The target was a sigma factor-like helix-turn-helix DNA-binding protein from Paenibacillaceae.

Target sequence: MMNKDPFYGARTYAVQYQLDHTKGVRKLLSDRYLIAERRYKGDTDASDILIDLSRAIDMASLSDKQAEAVALVYGYWQLTQQEAGQVMQVSQKQVSTYLTGAIRAITAVFKEWEYGQIIVELAWEEEADYVAESGSNPYSIHS

Starting binder: SLSKEERREIYKEFFNAPLIRPLTKEEEKELLEKALEIYPYEDFSDSVKKKFNKFYEFLIKNQ

Predicted complex (target, then binder):
């Protein structure tokens, strides 16, 4: 196992996000905590896209329910859609509908800003998901 | 009892909180306290309660 790279912060890999497509925006939302944790420190584009995502959400004119669903599922607590449904007192299917509408609205903002494919460079850490620091610190971004 | 605008600001805090830096303990307590003003914590399932906070009873006892 000494093949495991001791240069955790030195090894990087690229991830693509097509921000003019709902799939790419959903992927970015899903990955935002990973990006914040693992971005290559010299990659200002990664930092800019996290800021732009927050601004795009502000510009998307989300309904109150859409904003709530986004905050619960993609925010600090990262609830599942079923858990968010419990909290919002709606079905999981309704949460999915709110999220789909929100993602479409956010994608429209990125289209208006003329975003297309962006590439984010992340530090490689094969074991990060499995080793999550004993998995017990809910206050760090999954590290 | 929270206004519509107050709720929207709280949702932004839920979304933005950890992206810039790790929250301090005080910031995490404030975020949880805001969530508790919106949501009926006692009615949640155990999995949701765990996510919302192992500090819930600590905050109630120390308020």
């Amino acid at each position: 196992m000494m093949n495991k790279d001791p240069f955790y912060g030195a090894r990087t890999y690229a991830v693509q996000y097509q921000l003019d497509h709902t799939k790419g925006v959903r992927k970015l939302l899903s990955d935002r905590y990973l990006i914040a944790e693992r971005r290559y420190k010299g990659d200002t584009d990664a930092s800019d896209i996290l800021i732009d995502l927050s601004r795009a959400i502000d510009m998307a004119s989300l309904s109150d329910k859409q904003a709530e669903a986004v905050a619960l599922v993609y925010g600090y607590w990262q609830l599942t859609q079923q858990e968010a449904g419990q909290v919002m007192q709606v079905s999981q299917k309704q949460v999915s509908t709110y999220l789909t509408g929100a993602i479409r609205a956010i994608t429209a903002v990125f289209k208006e800003w003329e975003y297309g494919q962006i590439i984010v460079e992340l530090a490689w850490e094969e074991e990060a998901d499995y080793v999550a620091e004993s998995g017990s610190n809910p206050y760090s971004i999954h590290s | 009892s929270l206004s519509k605008e107050e709720r929207r600001e709280i949702y932004k805090e839920f979304f933005n909180a950890p992206l810039i830096r790790p929250l301090t303990k005080e910031e995490e307590k404030e975020l949880l306290e805001k969530a508790l003003e919106i949501y009926p914590y006692e009615d949640f399932s155990d999995s949701v309660k765990k996510k919302f906070n192992k500090f819930y009873e600590f905050l109630i006892k120390n308020q």

All structures and changes in binding described here were computed, and none was checked by experiment.

## Mutant 1: position 12

K12→V, in the binder's first helix, was predicted to bind worse than the starting design, the initial incumbent. The lysine had formed a salt bridge with target D58, which a short, uncharged valine cannot supply. The mutant could not be placed reliably on the target, so that explanation remained an inference.

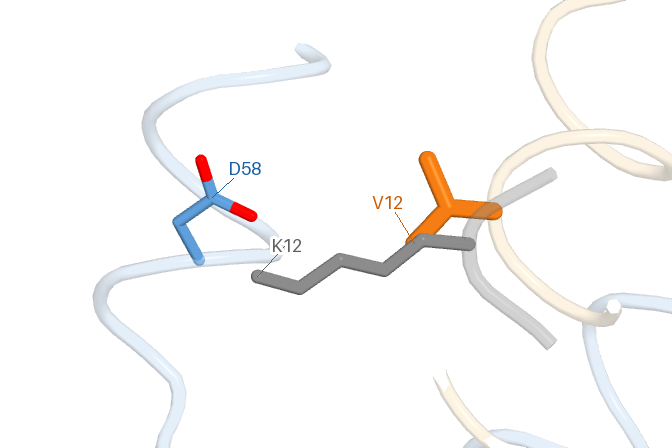
K12→V beside target D58, with the old side chain in gray, the new one in orange and target residues in blue. Here and below, any dashes link polar atoms that lie close in one sampled model; a bond that most other predictions lack is treated as absent in the text.

## Mutant 2: position 44

With F44→Y, in the loop before the binder's third helix, predicted binding was worse. The phenylalanine had rested against target Q86 and V87. An added hydroxyl may have been awkward to accommodate there, but no dependable model of the complex emerged to show it.

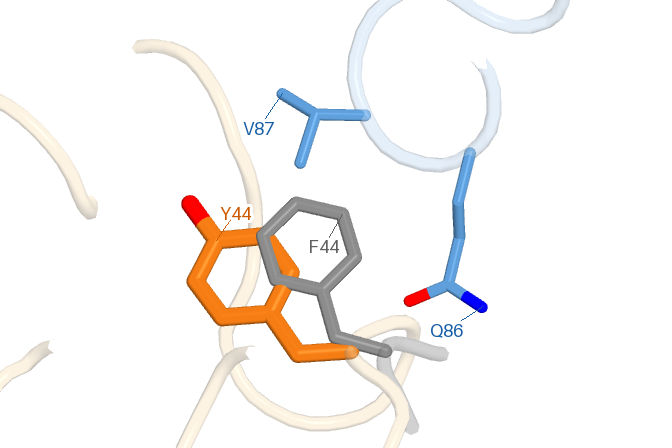
F44→Y with target Q86 and V87.

## Mutant 3: position 54

K54→E, in the binder's tail, was predicted to bind about as well as the incumbent. Neither side chain held a lasting contact with the target, which probably explains why reversing the charge mattered so little. Contacts elsewhere shifted without net benefit.

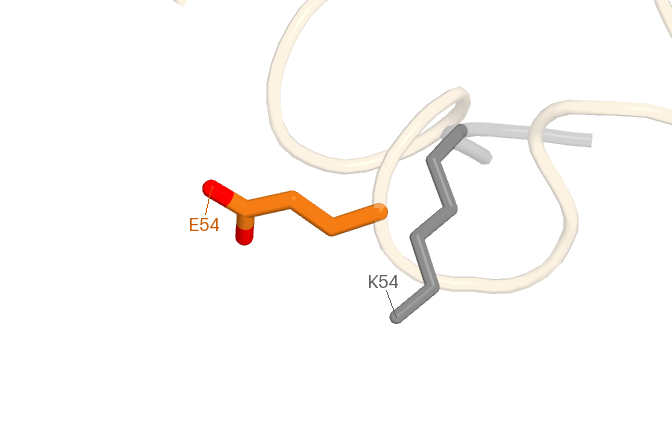
K54→E, with the old binder laid onto the new pose and no target residue near enough to draw.

## Mutant 4: position 53

The neighboring replacement N53→F left predicted binding essentially unchanged. Like the asparagine, the phenylalanine found no steady partner on the target. A large hydrophobic group offers little unless it has a surface to bury itself against.

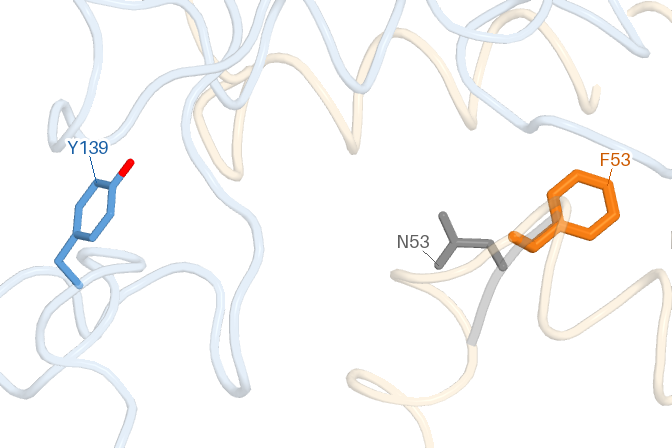
N53→F with target Y139.

## Mutant 5: position 15

F15→I, near the end of the first helix, was predicted to bind better and became the incumbent. The phenylalanine had lain against target L29, R32, I57, V70 and Y74. Isoleucine kept I57, V70 and the backbone hydrogen bond to R32, gave up the other packing, and reached target A71.

Binder Y11 also gained target A71 and binder L32 met target W77, although binder K51 lost its backbone bond to W77. The compact, branched side chain may have let the helix settle more comfortably into this hydrophobic patch.

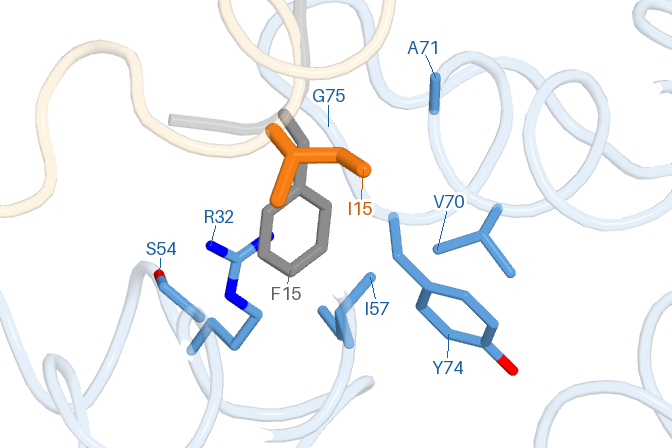
F15→I among target R32, I57, V70, A71 and Y74.

## Mutant 6: position 18

For P18→G, in the loop after the first helix, the prediction was far better binding, and this mutant took over as incumbent with I15 retained. Proline had pressed against target Y33 and Y76, whereas glycine only grazed Y33 and A36. Those contacts did not explain the gain. Glycine permits backbone angles that proline forbids, so the loop may have been freed to fit the target.

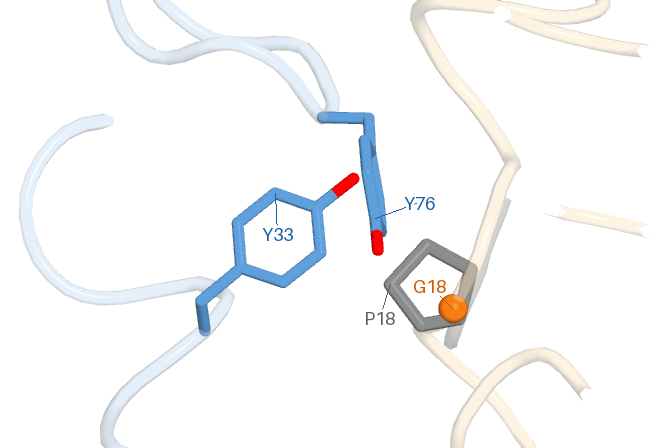
P18→G near target Y33 and Y76.

## Mutant 7: position 31

L31→F, in the second helix, was predicted to bind worse. Both side chains leaned on target Y76 and W77, so the partners alone gave no explanation. Possibly a rigid ring fitted against these aromatics less well than the more adaptable leucine.

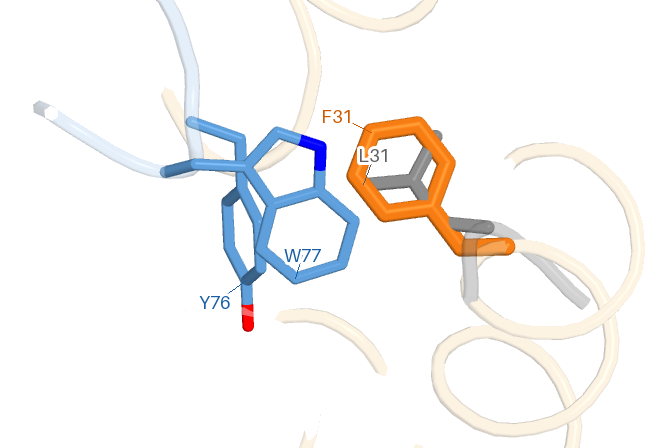
L31→F against target Y76 and W77.

## Mutant 8: position 21

Predicted binding hardly moved with R21→K, in the loop between the first and second helices. The positive charge was preserved, and neither residue engaged the target steadily. Binder I20 gained a backbone hydrogen bond to target R39, but the incumbent stayed in place.

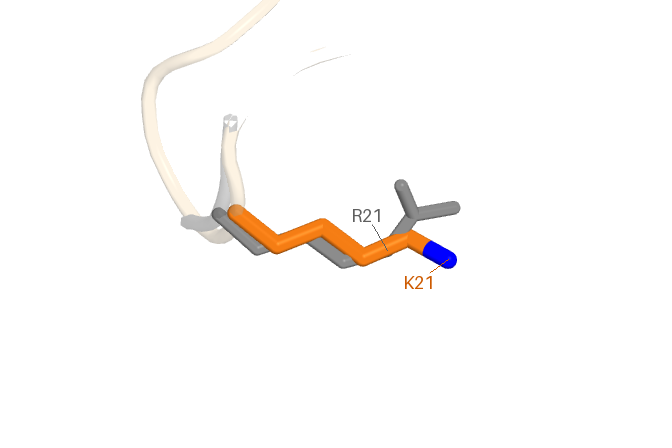
R21→K, with no target residue close enough to be drawn.

## Mutant 9: positions 8, 12, 28 and 35

R8→P and K12→E in the first helix, combined with E28→D and A35→S in the second, were predicted to bind far worse. No trustworthy pose was found. In the incumbent, binder R8 had made a salt bridge with target D64 and a hydrogen bond to the backbone of target L62. Binder E28 had hydrogen-bonded to target Y76, while binder K12 and A35 only brushed target D58 and W77, respectively.

Proline would remove the arginine's bonds and strain the helix, glutamate could repel D58, and the shorter aspartate might miss Y76. No single replacement could be blamed.

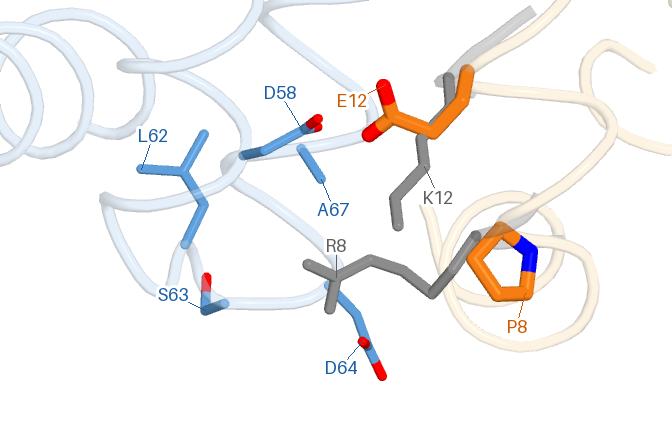
R8→P and K12→E near target D58, L62 and D64, with the mutant laid onto the earlier design's pose.

## Mutant 10: positions 4, 19, 28 and 39

The mutant carrying K4→R, L19→E, E28→T and Y39→N was predicted to bind far worse, and its placement was uncertain. Binder K4, in the first helix, had scarcely reached target D64, but the others were well engaged. In the binder's loops, L19 had lain against target R32 and Y33, and Y39 had hydrogen-bonded to target E68 while covering L72 and V87. Charging the leucine, shrinking the tyrosine or losing the bond from binder E28 to target Y76 could each have contributed.

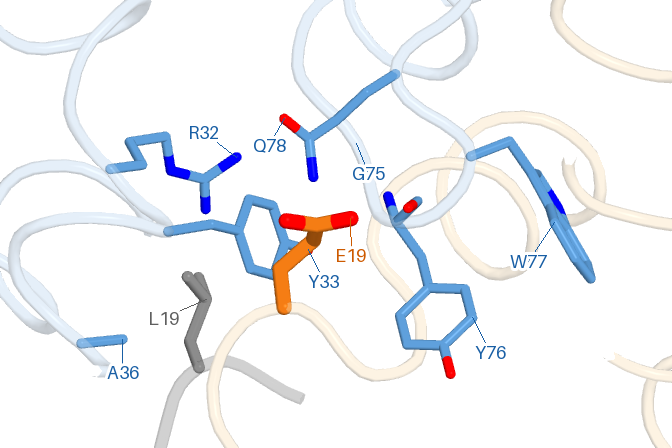
L19→E near target R32, Y33 and Y76, with the mutant laid onto the earlier design's pose.

## Mutant 11: positions 20, 21, 44 and 55

Together, I20→D, R21→K, F44→Q and F55→D, all outside the helices, were predicted to bind better, and they joined I15 and G18 in the new incumbent. Binder D20 settled against target R39, which the isoleucine had only skimmed, and binder K21 lightly touched target Y40. Binder Q44 kept just a trace of the phenylalanine's contact with target V87, and binder D55 gave up the packing against target W77.

An acid beside an arginine is plausibly favorable, although no salt bridge was seen and the credit could not be divided. R21→K alone had been neutral, and the phenylalanines proved dispensable in this combination.

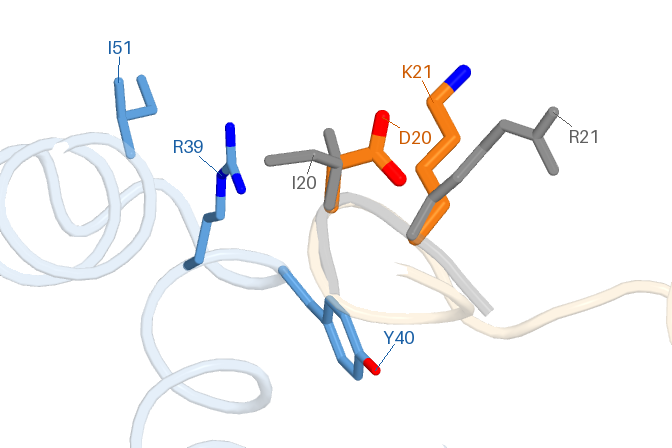
I20→D and R21→K with target R39 and Y40.

## Mutant 12: position 45

S45→A, just before the third helix, was predicted to bind much like the incumbent and was not kept. Serine had hydrogen-bonded to target Q86, and alanine did so through its backbone, suggesting that the hydroxyl was optional. Farther away, binder G18, D20 and P22 lost contacts with target R39 and Y40 at no clear cost.

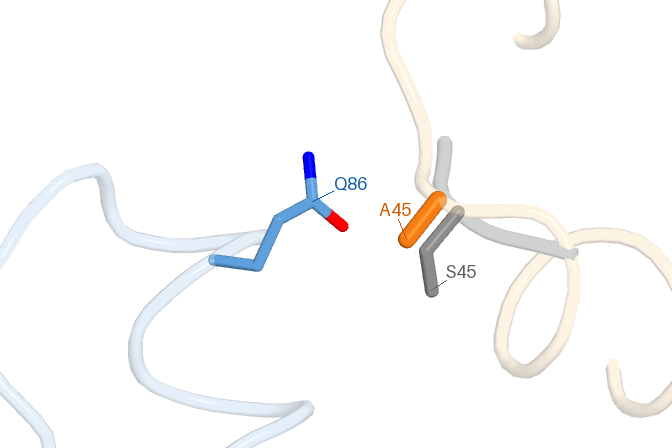
S45→A beside target Q86.

## Mutant 13: positions 19, 20, 21 and 39

Far worse binding was predicted for the loop replacements L19→F, D20→Y, K21→P and Y39→F. Binder F19 kept target R32 but moved from Y33 toward L50, L53 and S54, losing its backbone bond to target R39. Binder Y20 still lay against that arginine, and binder P21 made only glancing contact. Binder F39, lacking a hydroxyl, lost the hydrogen bond to target E68.

Backbone bonds from binder I15, A17 and G18 to target R32, Y33 and Y40 also vanished. The added bulk and rigidity may together have displaced the loop.

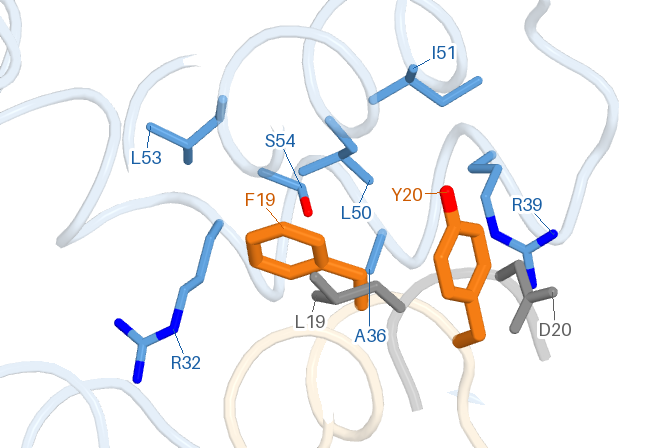
L19→F and D20→Y among target R32, R39, L50, L53 and S54.

## Mutant 14: position 21

K21→M was predicted to bind worse. The lysine had only grazed target Y40, whereas methionine nestled against target Y33 and Y76. Meanwhile, binder A17 and G18 lost their backbone bonds to target Y33 and Y40, and binder L19 left Y33. The hydrophobic side chain seemed to have gained its own contacts by pulling the loop out of position.

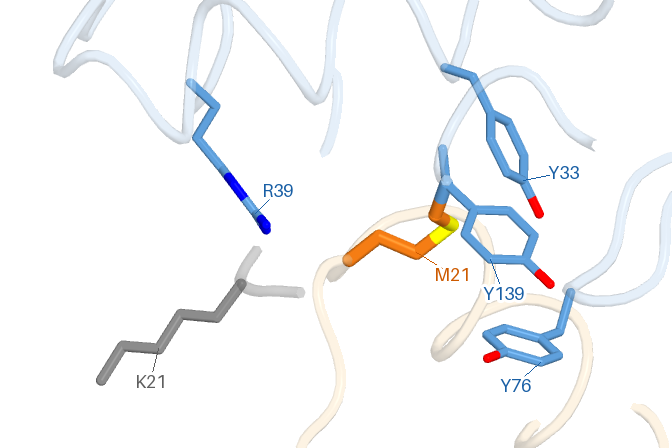
K21→M with target Y33, R39 and Y76, the old binder laid onto the new pose.

## Mutant 15: position 23

L23→M, later in the same loop, made no appreciable difference to predicted binding, and leucine was retained. Both residues rested on target Y76, suggesting that either medium-sized hydrophobic side chain could cover this ring.

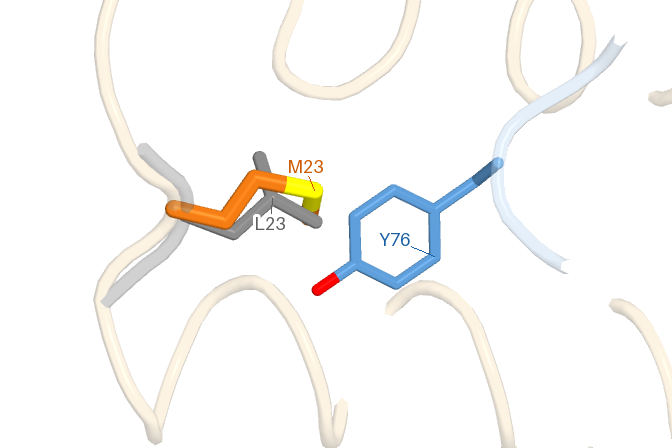
L23→M against target Y76.

## Mutant 16: positions 4, 18, 19 and 21

K4→H, G18→M, L19→W and K21→W gave a mutant predicted to bind far worse. Binder H4 gained a hydrogen bond to target D64. In the loop, M18 traded glycine's backbone bond to target Y40 for packing against R32, Y33 and G75. Binder W19 shifted from target Y33 toward L50 and L53, while binder W21 took up Y33.

Binder I15 and A17 lost their backbone bonds, and binder F14 left target W77. As in mutant 13, a bulkier loop apparently disturbed the fit, though the individual effects were unresolved.

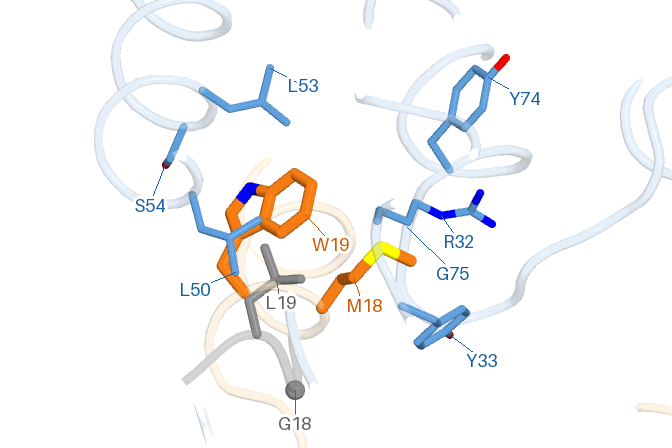
G18→M and L19→W among target R32, Y33, L50, L53 and G75.

## Mutant 17: positions 14, 15, 23 and 51

The combination of F14→Y, I15→V, L23→Y and K51→M was predicted to bind far worse. Binder Y14, in the first helix, preserved the contacts with target A71, Y76 and W77, and binder Y23 stayed on Y76. The shorter V15, however, no longer reached target I57.

In the third helix, M51 still lay against target L79 and E83, but lost the lysine's salt bridge to E83 and its hydrogen bonds to W77 and Q78. Binder S47 and V48 moved from target E83 to Q86. Poorer hydrophobic filling and lost polar bonds were plausible causes, though neither was tested alone.

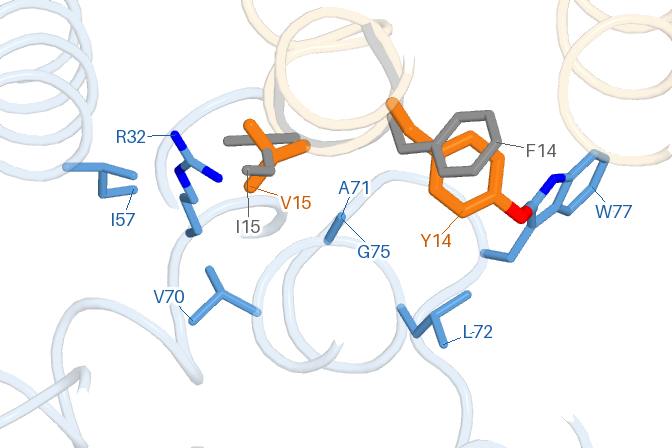
F14→Y and I15→V with target I57, V70, A71 and W77.

## What the predictions favored

Mutant 11 was the best design overall, carrying F15→I, P18→G, I20→D, R21→K, F44→Q and F55→D. It was predicted to bind far better than the starting design, with a confidently modelled interface.

Final binder: SLSKEERREIYKEFINAGLDKPLTKEEEKELLEKALEIYPYEDQSDSVKKKFNKDYEFLIKNQ

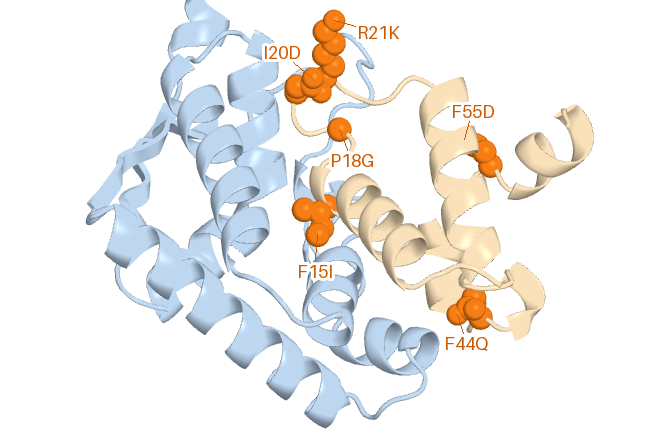
The final complex, with the target in pale blue, the binder in pale orange and the side chains changed from the start as orange spheres.

The predictions favored well-fitted hydrophobic side chains at the center of the interface. Binder I15 suited target I57, V70 and A71, while binder F14, L23, L31, A35 and F52 surrounded target Y76 and W77. Polar partners bordered this core: binder R8 for target D64, E28 for target Y76, Y39 for target E68 and K51 for target E83. These were changed only in combinations, so their individual worth remained uncertain.

Along target R32, Y33, R39 and Y40, the models preferred a flexible binder loop able to make backbone hydrogen bonds. Glycine at 18 gave the largest predicted gain from a single replacement, and the best loop continued with leucine, aspartate and lysine. Binder positions 45, 53 and 54 tolerated the changes tried. The predictions argued against valine at 12, phenylalanine at 31, tyrosine at 44, methionine at 21, and crowding positions 18 to 21 with large hydrophobic side chains.